The target is a response regulatory domain-containing protein from Candidatus Dojkabacteria.

Target sequence: MDKPVIIQFDGDENYHTVVDLICFNMDLEVSRHANSIKSARRIFADIEDGKLKPTIAIVASFLERDHRDGSIVAKKLREIAPDIKIIGYTVIEDEDWYDELAVKSNRNPEKTVIDVLARLTRHSFKSSNVPV

Starting binder sequence: MTEAEEVARNKRFGTKFVKFIYREAVDRTREENNDQAKIRRLLRASEGYLKAIKEAKTVSELQYYLKMVLRDNGMGQFAYLVLD

In silico complex, binder last:
Amino acid sequence: MDKPVIIQFDGDENYHTVVDLICFNMDLEVSRHANSIKSARRIFADIEDGKLKPTIAIVASFLERDHRDGSIVAKKLREIAPDIKIIGYTVIEDEDWYDELAVKSNRNPEKTVIDVLARLTRHSFKSSNVPV
Amino acid sequence: MTEAEEVARNKRFGTKFVKFIYREAVDRTREENNDQAKIRRLLRASEGYLKAIKEAKTVSELQYYLKMVLRDNGMGQFAYLVLD
């Protein structure tokens, strides 16, 4: 299988850290993070220029302005990287801009995104109690 | 993967992790009030953790430092994601 190239768009920088830890524990890496429209545009430009070839994007509903930012980011990504898999990392369900939903939860914010990443990448989350 | 390889892997991640967290904290402080005393404290803390990570000999030491970085930066509730 081709190595996944993961990018993340989230206005909450704590979730950059959370997803970085999750990916590290799955032998994955987030290649780029964005917390603003300006940083998102830099990522889009690198994709358009062929400098970055993402296979998975983890996209929150909120980036900078309001909860519609995620759908706007997703639309742009589908235009410039049509084979990309978009994970909606959000509390908002029943929307069409993502391919997979990872519901943000205050209790276990990591569980849903781990499950989705495992399905998409076939990498497993490593823990002290999980069989190898 | 050998212990030496796992230490090296954790050092590479830990170095990026510390740099990223403290860069965000400094940027946030500049935007809020540009408190130079706080910025100096953050930069000194970052240097201290980067040195500790460079000198670490074991995965357990590296994991301890990553947990402390999370706690020092208001993300202690995520420390359990740093696996033993």
């Amino acid at each position: 299988m081709d190595k996944p190239v993961i990018i993340q768009f989230d206005g909450d920088e704590n979730y950059h850290t959370v997803v970085d830890l999750i990916c590290f524990n799955m032998d994955l890496e987030v290649s780029r993070h964005a917390n603003s429209i300006k940083s998102a545009r830099r990522i889009f430009a690198d994709i358009e220029d062929g400098k970055l070839k993402p296979t998975i994007a983890i996209v929150a509903s909120f980036l900078e302005r309001d909860h519609r930012d995620g759908s706007i980011v997703a639309k742009k990504l589908r235009e410039i990287a049509p084979d990309i898999k978009i994970i909606g990392y959000t509390v908002i369900e029943d929307e069409d801009w993502y391919d997979e939903l990872a519901v943000k939860s205050n209790r276990n914010p990591e569980k849903t995104v781990i499950d989705v990443l495992a399905r998409l990448t076939r990498h497993s989350f490593k823990s002290s109690n999980v069989p190898v | 993967m050998t212990e030496a390889e796992e230490v090296a892997r954790n050092k590479r991640f830990g170095t990026k992790f510390v740099k990223f967290i403290y860069r965000e904290a400094v940027d946030r402080t500049r935007e809020e009030n540009n408190d130079q005393a706080k910025i100096r404290r953050l930069l000194r803390a970052s240097e201290g953790y980067l040195k500790a990570i460079k000198e670490a000999k074991t995965v357990s030491e590296l994991q301890y430092y990553l947990k402390m970085v999370l706690r020092d930066n208001g993300m202690g509730q995520f420390a359990y994601l740093v696996l033993d």

Every structure and binding change described here is a computational prediction, not an experimental observation.

Plainly put, does replacing R9N and F20H in the binder's first helix help or harm predicted binding? It helps. N9 still lies against target F24, though it gives up the arginine's hydrogen bond to that backbone and its salt bridge with target D27. H20 keeps the phenylalanine's contacts with target H16 and H33, where a more polar ring may suit the histidine surroundings. Binder K16 also gains a hydrogen bond to the backbone of target V30. Neither replacement can be credited alone, but this variant becomes the parent, the best design so far and the base for further changes.

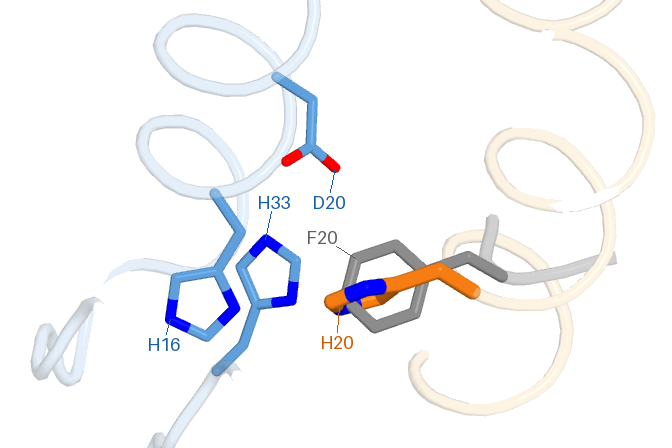
Binder F20H near target H16, D20 and H33, with the old side chain gray, the new one orange and target residues blue. Each close-up shows one of several predicted models, with close polar atoms joined by dashes; the text follows the consensus of the predictions, so the two can differ.

Would F13Q with E24R hurt the binder's modelled grip? Yes, severely. In the parent's first helix, F13 rests across target D20, L21 and F24, while E24 hydrogen-bonds to target H16 and touches the like-charged target E13. The variant cannot be placed reliably on the target. Arginine might seem a natural partner for E13, but trading a broad hydrophobic ring for glutamine could outweigh any such benefit.

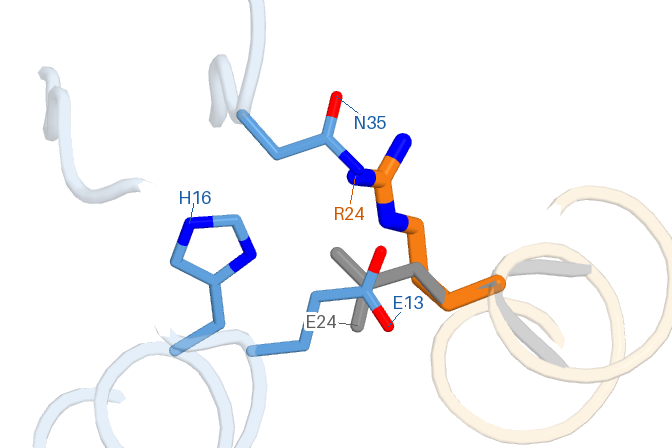
E24R beside target E13, H16 and N35, with the variant laid onto the parent's pose.

Is the N10M and L81V variant predicted to be a stronger binder? No, it is much weaker. M10 touches target F24, as the asparagine did. In the fourth helix, V81 retains contact with target L21 and a backbone hydrogen bond to target N25, but no longer reaches target E110. Binder H20 gains a hydrogen bond to target D20, while binder K16 loses its bond to V30. The shorter valine may fill its site less well, though these modest changes hardly explain so large a drop.

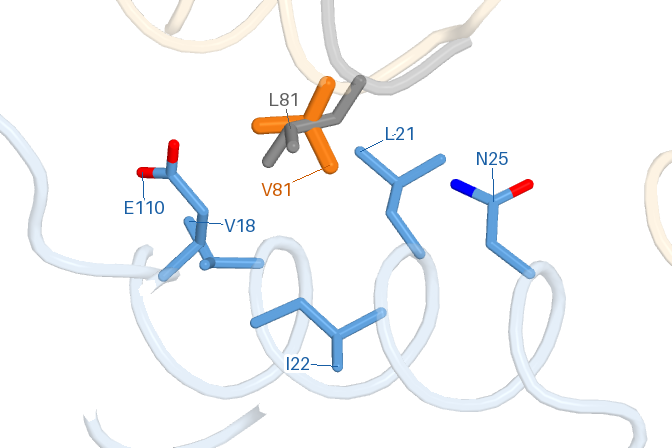
L81V among target V18, L21, I22, N25 and E110.

How does R12I with E24D rate for predicted binding? Harmful, most likely. Isoleucine removes the salt bridge between the binder's first-helix R12 and target E29. The shorter D24 stays near the negative charge of target E13 but loses the hydrogen bond to target H16. Binder N9 also leaves target F24, and the K16 bond to V30 goes. Binder H20 bonds to target D20, apparently too little compensation.

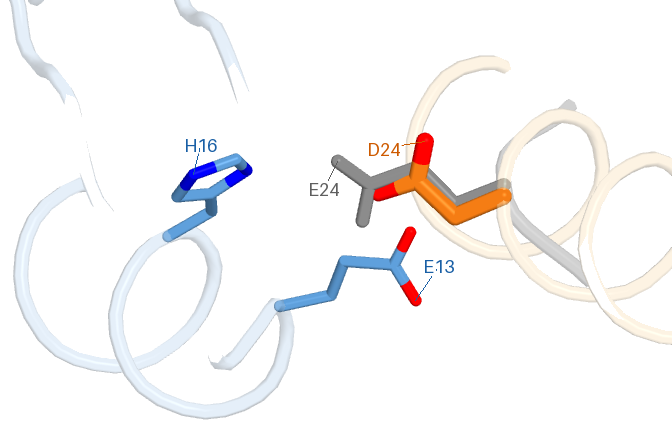
E24D next to target E13 and H16.

What is the computed verdict on K16S with L81M? Detrimental. Serine, short and uncharged, loses both of binder K16's links, a salt bridge with target E29 and the bond to target V30. M81 preserves the leucine's contacts and adds target I22, and binder H20 again bonds to target D20. The lost lysine is the likelier cause, although it is not tested alone.

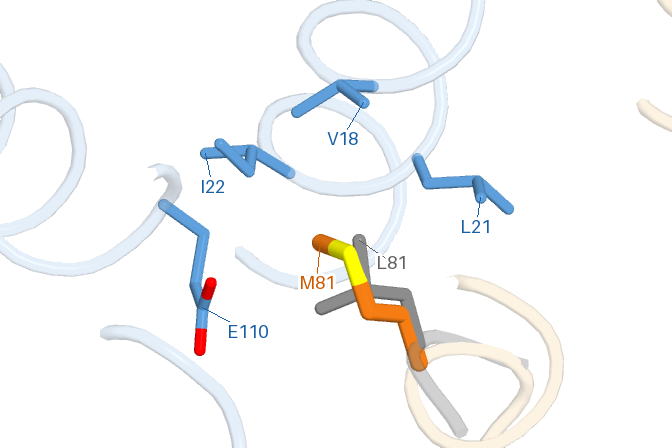
L81M with target V18, L21, I22 and E110.

Does F13I with E24R help or harm binding in the model? It harms it badly, and no dependable bound arrangement emerges. Isoleucine keeps binder position 13 hydrophobic, but lacks the flat ring that covers target L21 and F24. Hydrophobicity alone may be insufficient there, though the arginine, which removes the glutamate bonded to target H16, could share the blame.

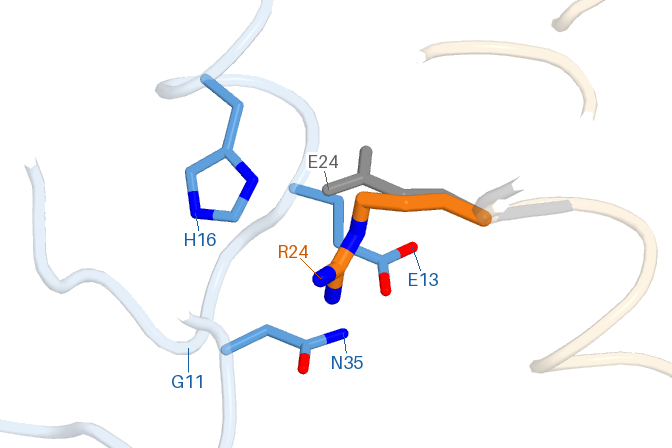
E24R near target G11, E13, H16 and N35, with the variant superimposed on the parent's pose.

Would pairing E24R with L81V hurt the predicted grip? Yes, it would weaken it. The binder shifts, and R24 hydrogen-bonds to target T17 instead of H16, touching target E13 without forming a salt bridge. V81 adds target I22 and F125, while binder I21 meets target T17 and binder F78 meets target Y15. Against these gains, binder R28 loses its salt bridge with E13, H20 leaves target H33, and K16 loses its bond to V30. Since R24 still permits a defined complex here, the earlier collapses probably owe something to losing binder F13.

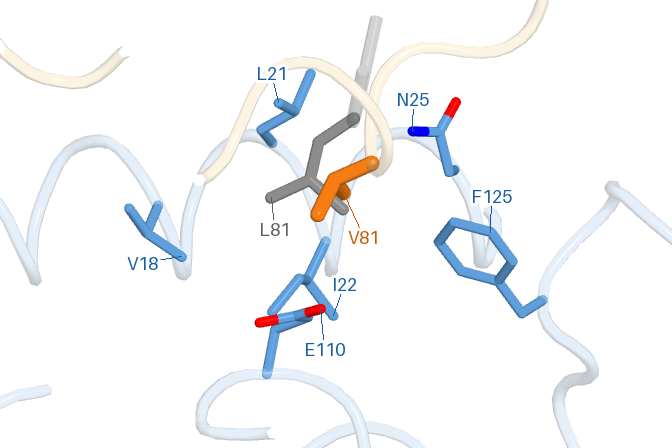
L81V surrounded by target V18, L21, I22, N25, E110 and F125.

Is F17Q with E24D expected to bind more strongly? No, far more weakly. The parent's F17, one helical turn from F13, covers target T17 and L21, and with glutamine there the binder's placement becomes uncertain. E24D left a defined complex when paired with R12I, so suspicion falls on putting a polar amide against this largely nonpolar surface.

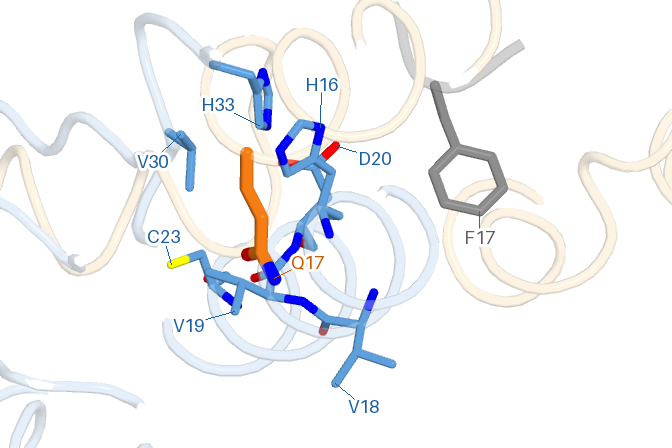
F17Q, laid onto the parent's pose, with target H16, V18, V19, D20, C23, V30 and H33.

How should N9I with F78Y be rated in the prediction? Very harmful, most likely. I9 still touches target F24, and Y78, in the fourth helix, still touches target N14 and V18. Yet the binder moves, and its K16 loses the bond to target V30. Tyrosine's added hydroxyl may be awkward here, but the contacts leave the size of the loss unexplained.

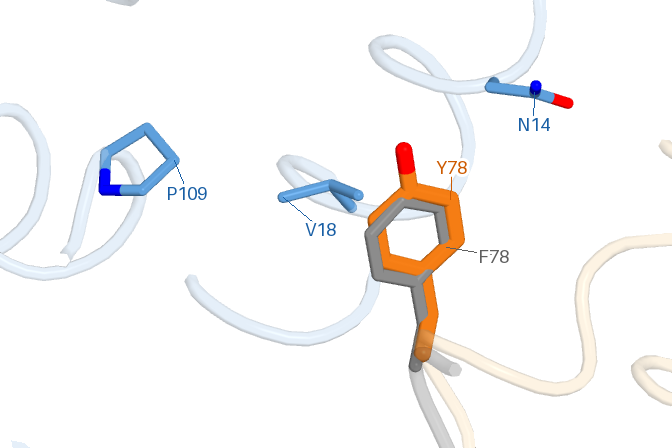
F78Y beside target N14, V18 and P109.

And the modelled verdict on R12Y with V82F? Strongly detrimental. Y12 only grazes target E29, where the arginine made a salt bridge. In the binder's tail, F82 settles against target L21, which valine scarcely reached. Binder I21 gains contact with target T17 and H20 bonds to target D20, but K16 loses its bond to V30. The extra nonpolar contact does not rescue the variant, and both replacements of R12 are consistent with a need for positive charge near E29.

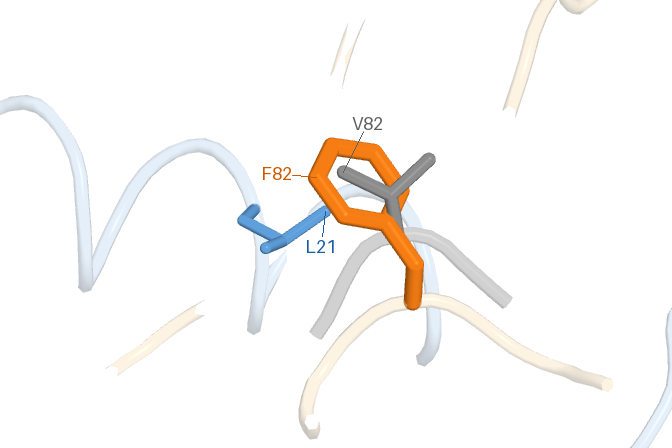
V82F against target L21.

Does F17R with F78Y help or harm predicted binding? It does great harm. The binder shifts, and neither new side chain keeps a lasting hold: position 17 loses target T17 and L21, and position 78 loses target N14 and V18. The binder's K16 bond to V30, H20 contact with H33 and E24 bond to H16 also disappear. Like glutamine, arginine seems a poor substitute for the ring at 17, although F78Y may contribute.

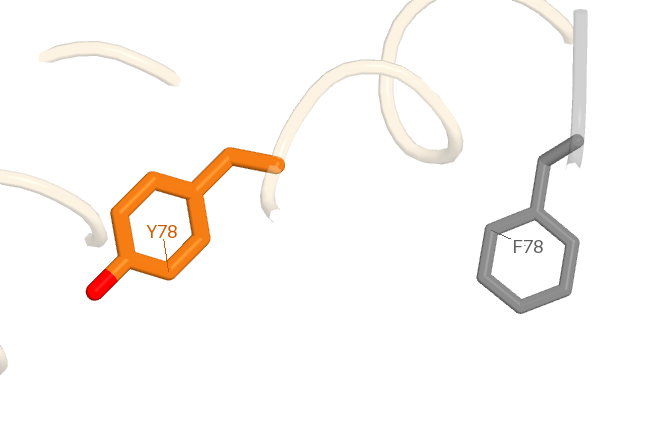
F78Y, with the parent laid onto the new pose and no target residue close enough to draw.

Would I21V with E24D hurt the computed grip? Yes, greatly. At binder position 21, in the first helix, valine only brushes target T17, much as isoleucine did. D24 again loses the hydrogen bond to target H16 while remaining near the like-charged target E13. Shortening the acid seems to keep its drawback and remove its benefit, though that alone may not account for such a fall.

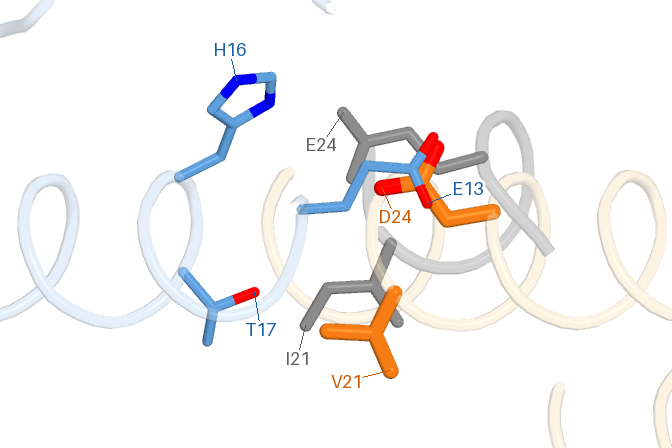
E24D and I21V with target E13, H16 and T17.

Is the N9D and L81Y variant stronger in the model? No, it is much weaker. D9 keeps contact with target F24. Y81 retains target L21 and the backbone bond to N25, but exchanges target E110 for V18. Its binder neighbor Y80 loses both its hydrogen bond and its other contact with E110. The bulky ring may disturb this end of the interface, while aspartate may be unwelcome at a position that once paired with acidic target D27.

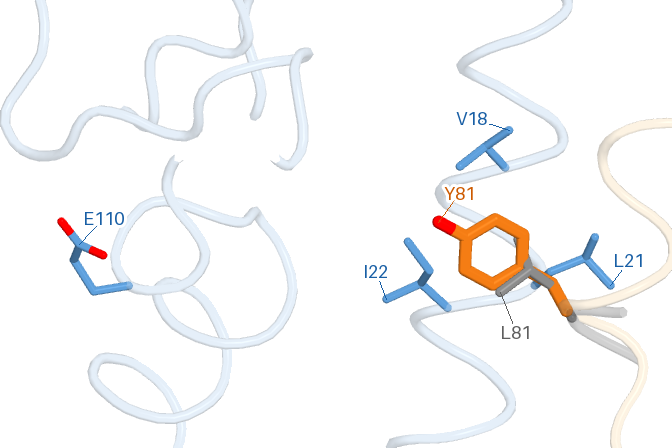
L81Y among target V18, L21, I22 and E110.

How does F13V with H20Q rate for expected binding? Very harmful, most likely. The model finds no convincing way to seat this variant. Valine is much smaller than the ring that spans target D20, L21 and F24, and glutamine removes the ring facing target H16 and H33. Three different replacements of binder F13 have now accompanied this result, which implicates that residue even though each had a partner.

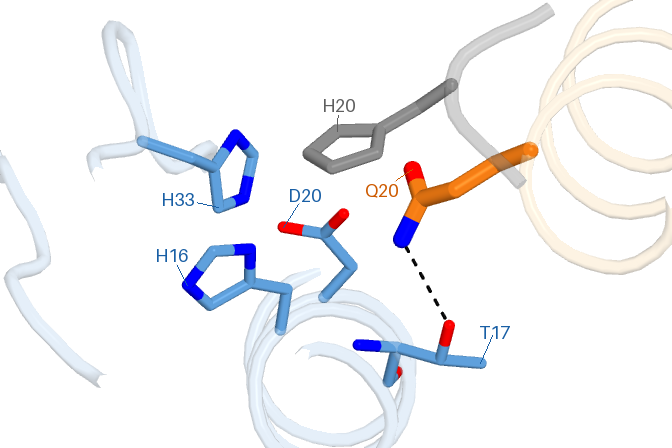
H20Q near target H16, T17, D20 and H33.

What is the predicted verdict on L81D with D84E? Detrimental. The binder adopts a different pose, in which D81 has lost the leucine's contact with target L21 and the backbone bond to N25. It lies near target E110, where like charges probably repel. The binder's terminal residue 84 makes no persistent contact as either acid, so charging position 81 is the more plausible cause.

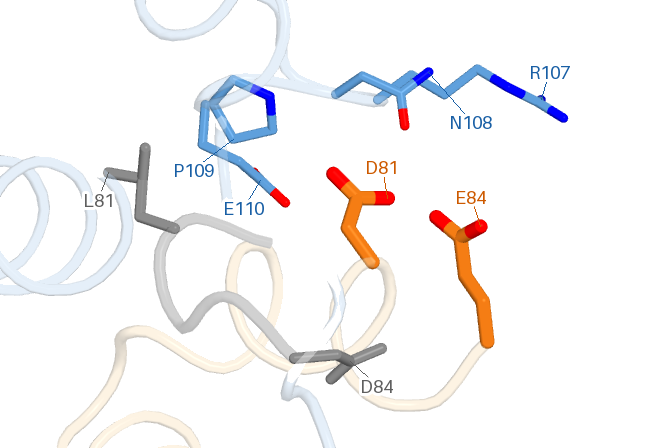
L81D and D84E with target R107, N108, P109 and E110, the parent laid onto the new pose.

Does E24M with V82E help or harm modelled binding? It harms it greatly. Methionine removes the like-charge pairing with target E13, but also the hydrogen bond to target H16, and E82 loses valine's faint touch on target L21. As the binder shifts, its H20 and I21 meet target T17 and its F78 meets target Y15. However, H20 leaves target H33, and K16 loses both E29 and V30. Relieving an apparent repulsion may not be worth disturbing the polar contacts around it.

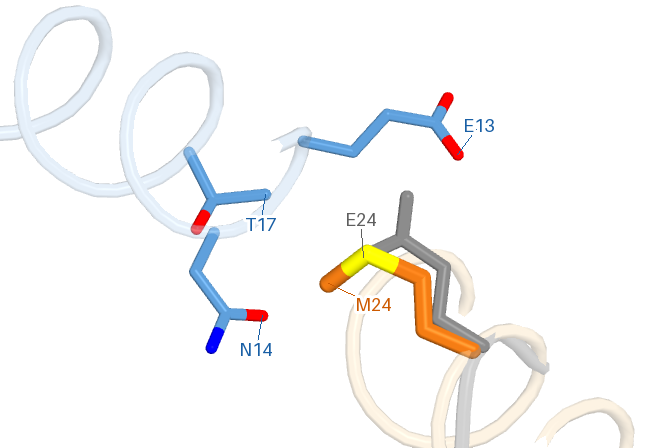
E24M beside target E13, N14 and T17, with the parent superimposed on the new pose.

Would M75R with Y80W, both in the fourth helix, hurt the predicted grip? No, it would improve it. Methionine merely rested against target N14 and T17, whereas R75 hydrogen-bonds to both and forms a salt bridge with target E13. W80 gives up tyrosine's hydrogen bond to target E110, but stays against it and extends to target V130 and P131. Binder F17 adds target D20, and L81 trades target E110 for F125. Better charge matching and a broader ring could both contribute, and this variant becomes the parent.

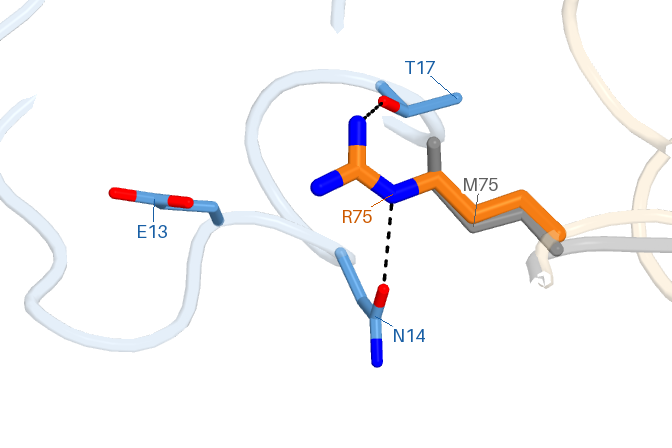
M75R with target E13, N14 and T17.

Is the L70F and R75A variant of this parent predicted to bind more strongly? No, far more weakly, and its position on the target is unresolved. Alanine cannot supply the arginine's links to target E13, N14 and T17. Binder L70, in the third helix, touches target L21, where phenylalanine may be too bulky. Either replacement could be responsible, and neither is kept.

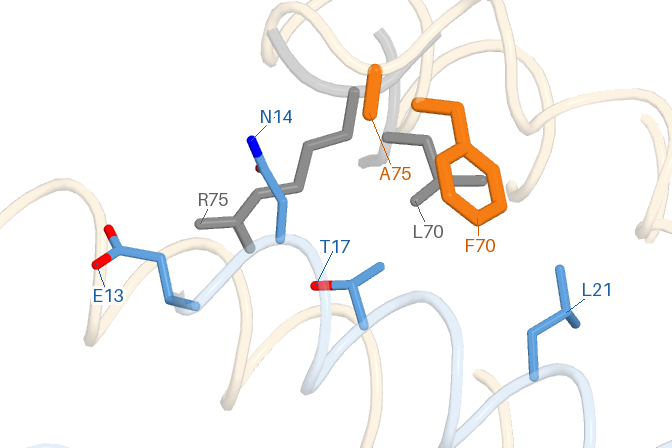
R75A and L70F near target E13, N14, T17 and L21.

The best design carries R9N, F20H, M75R and Y80W. Its interface is modelled with confidence, and it is predicted to bind far better than the starting binder.

Final binder sequence: MTEAEEVANNKRFGTKFVKHIYREAVDRTREENNDQAKIRRLLRASEGYLKAIKEAKTVSELQYYLKMVLRDNGRGQFAWLVLD

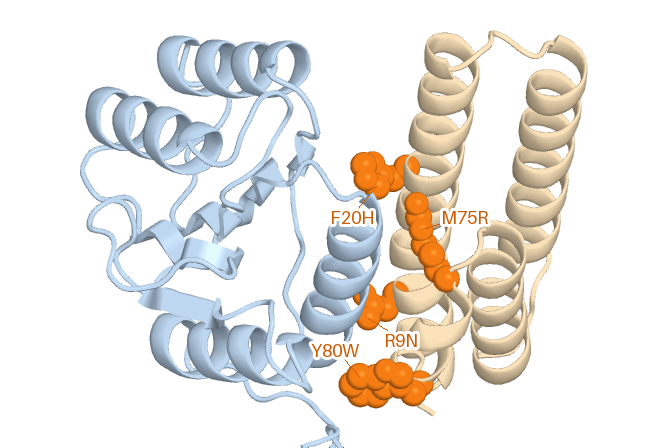
The whole final complex, with the target pale blue, the binder pale orange and side chains that differ from the start shown as orange spheres.

For this target, the predictions favor hydrophobic cover over the helix bearing V18, L21 and F24. That means phenylalanine at binder positions 13, 17 and 78, and leucine at 70 and 81. The backbone of 81 bonds to target N25, while binder L83 lies against target N25 and F125 through S127. The best design also places a broad tryptophan at 80, toward target V130 and P131.

Around that center, the predictions favor long positive side chains: binder R12 and K16 toward target E29, and R28 and R75 toward target E13. Histidine at binder position 20 suits target H16 and H33, and glutamate at 24 reaches H16 despite the nearby like charge.

They argue against smaller or polar substitutes for the central phenylalanines, a hydroxyl at 78, an acid or bulky ring at 81, and stripping away the charges that face E29 and E13. Because replacements always came in pairs, these preferences remain inferences, best supported where several variants agree.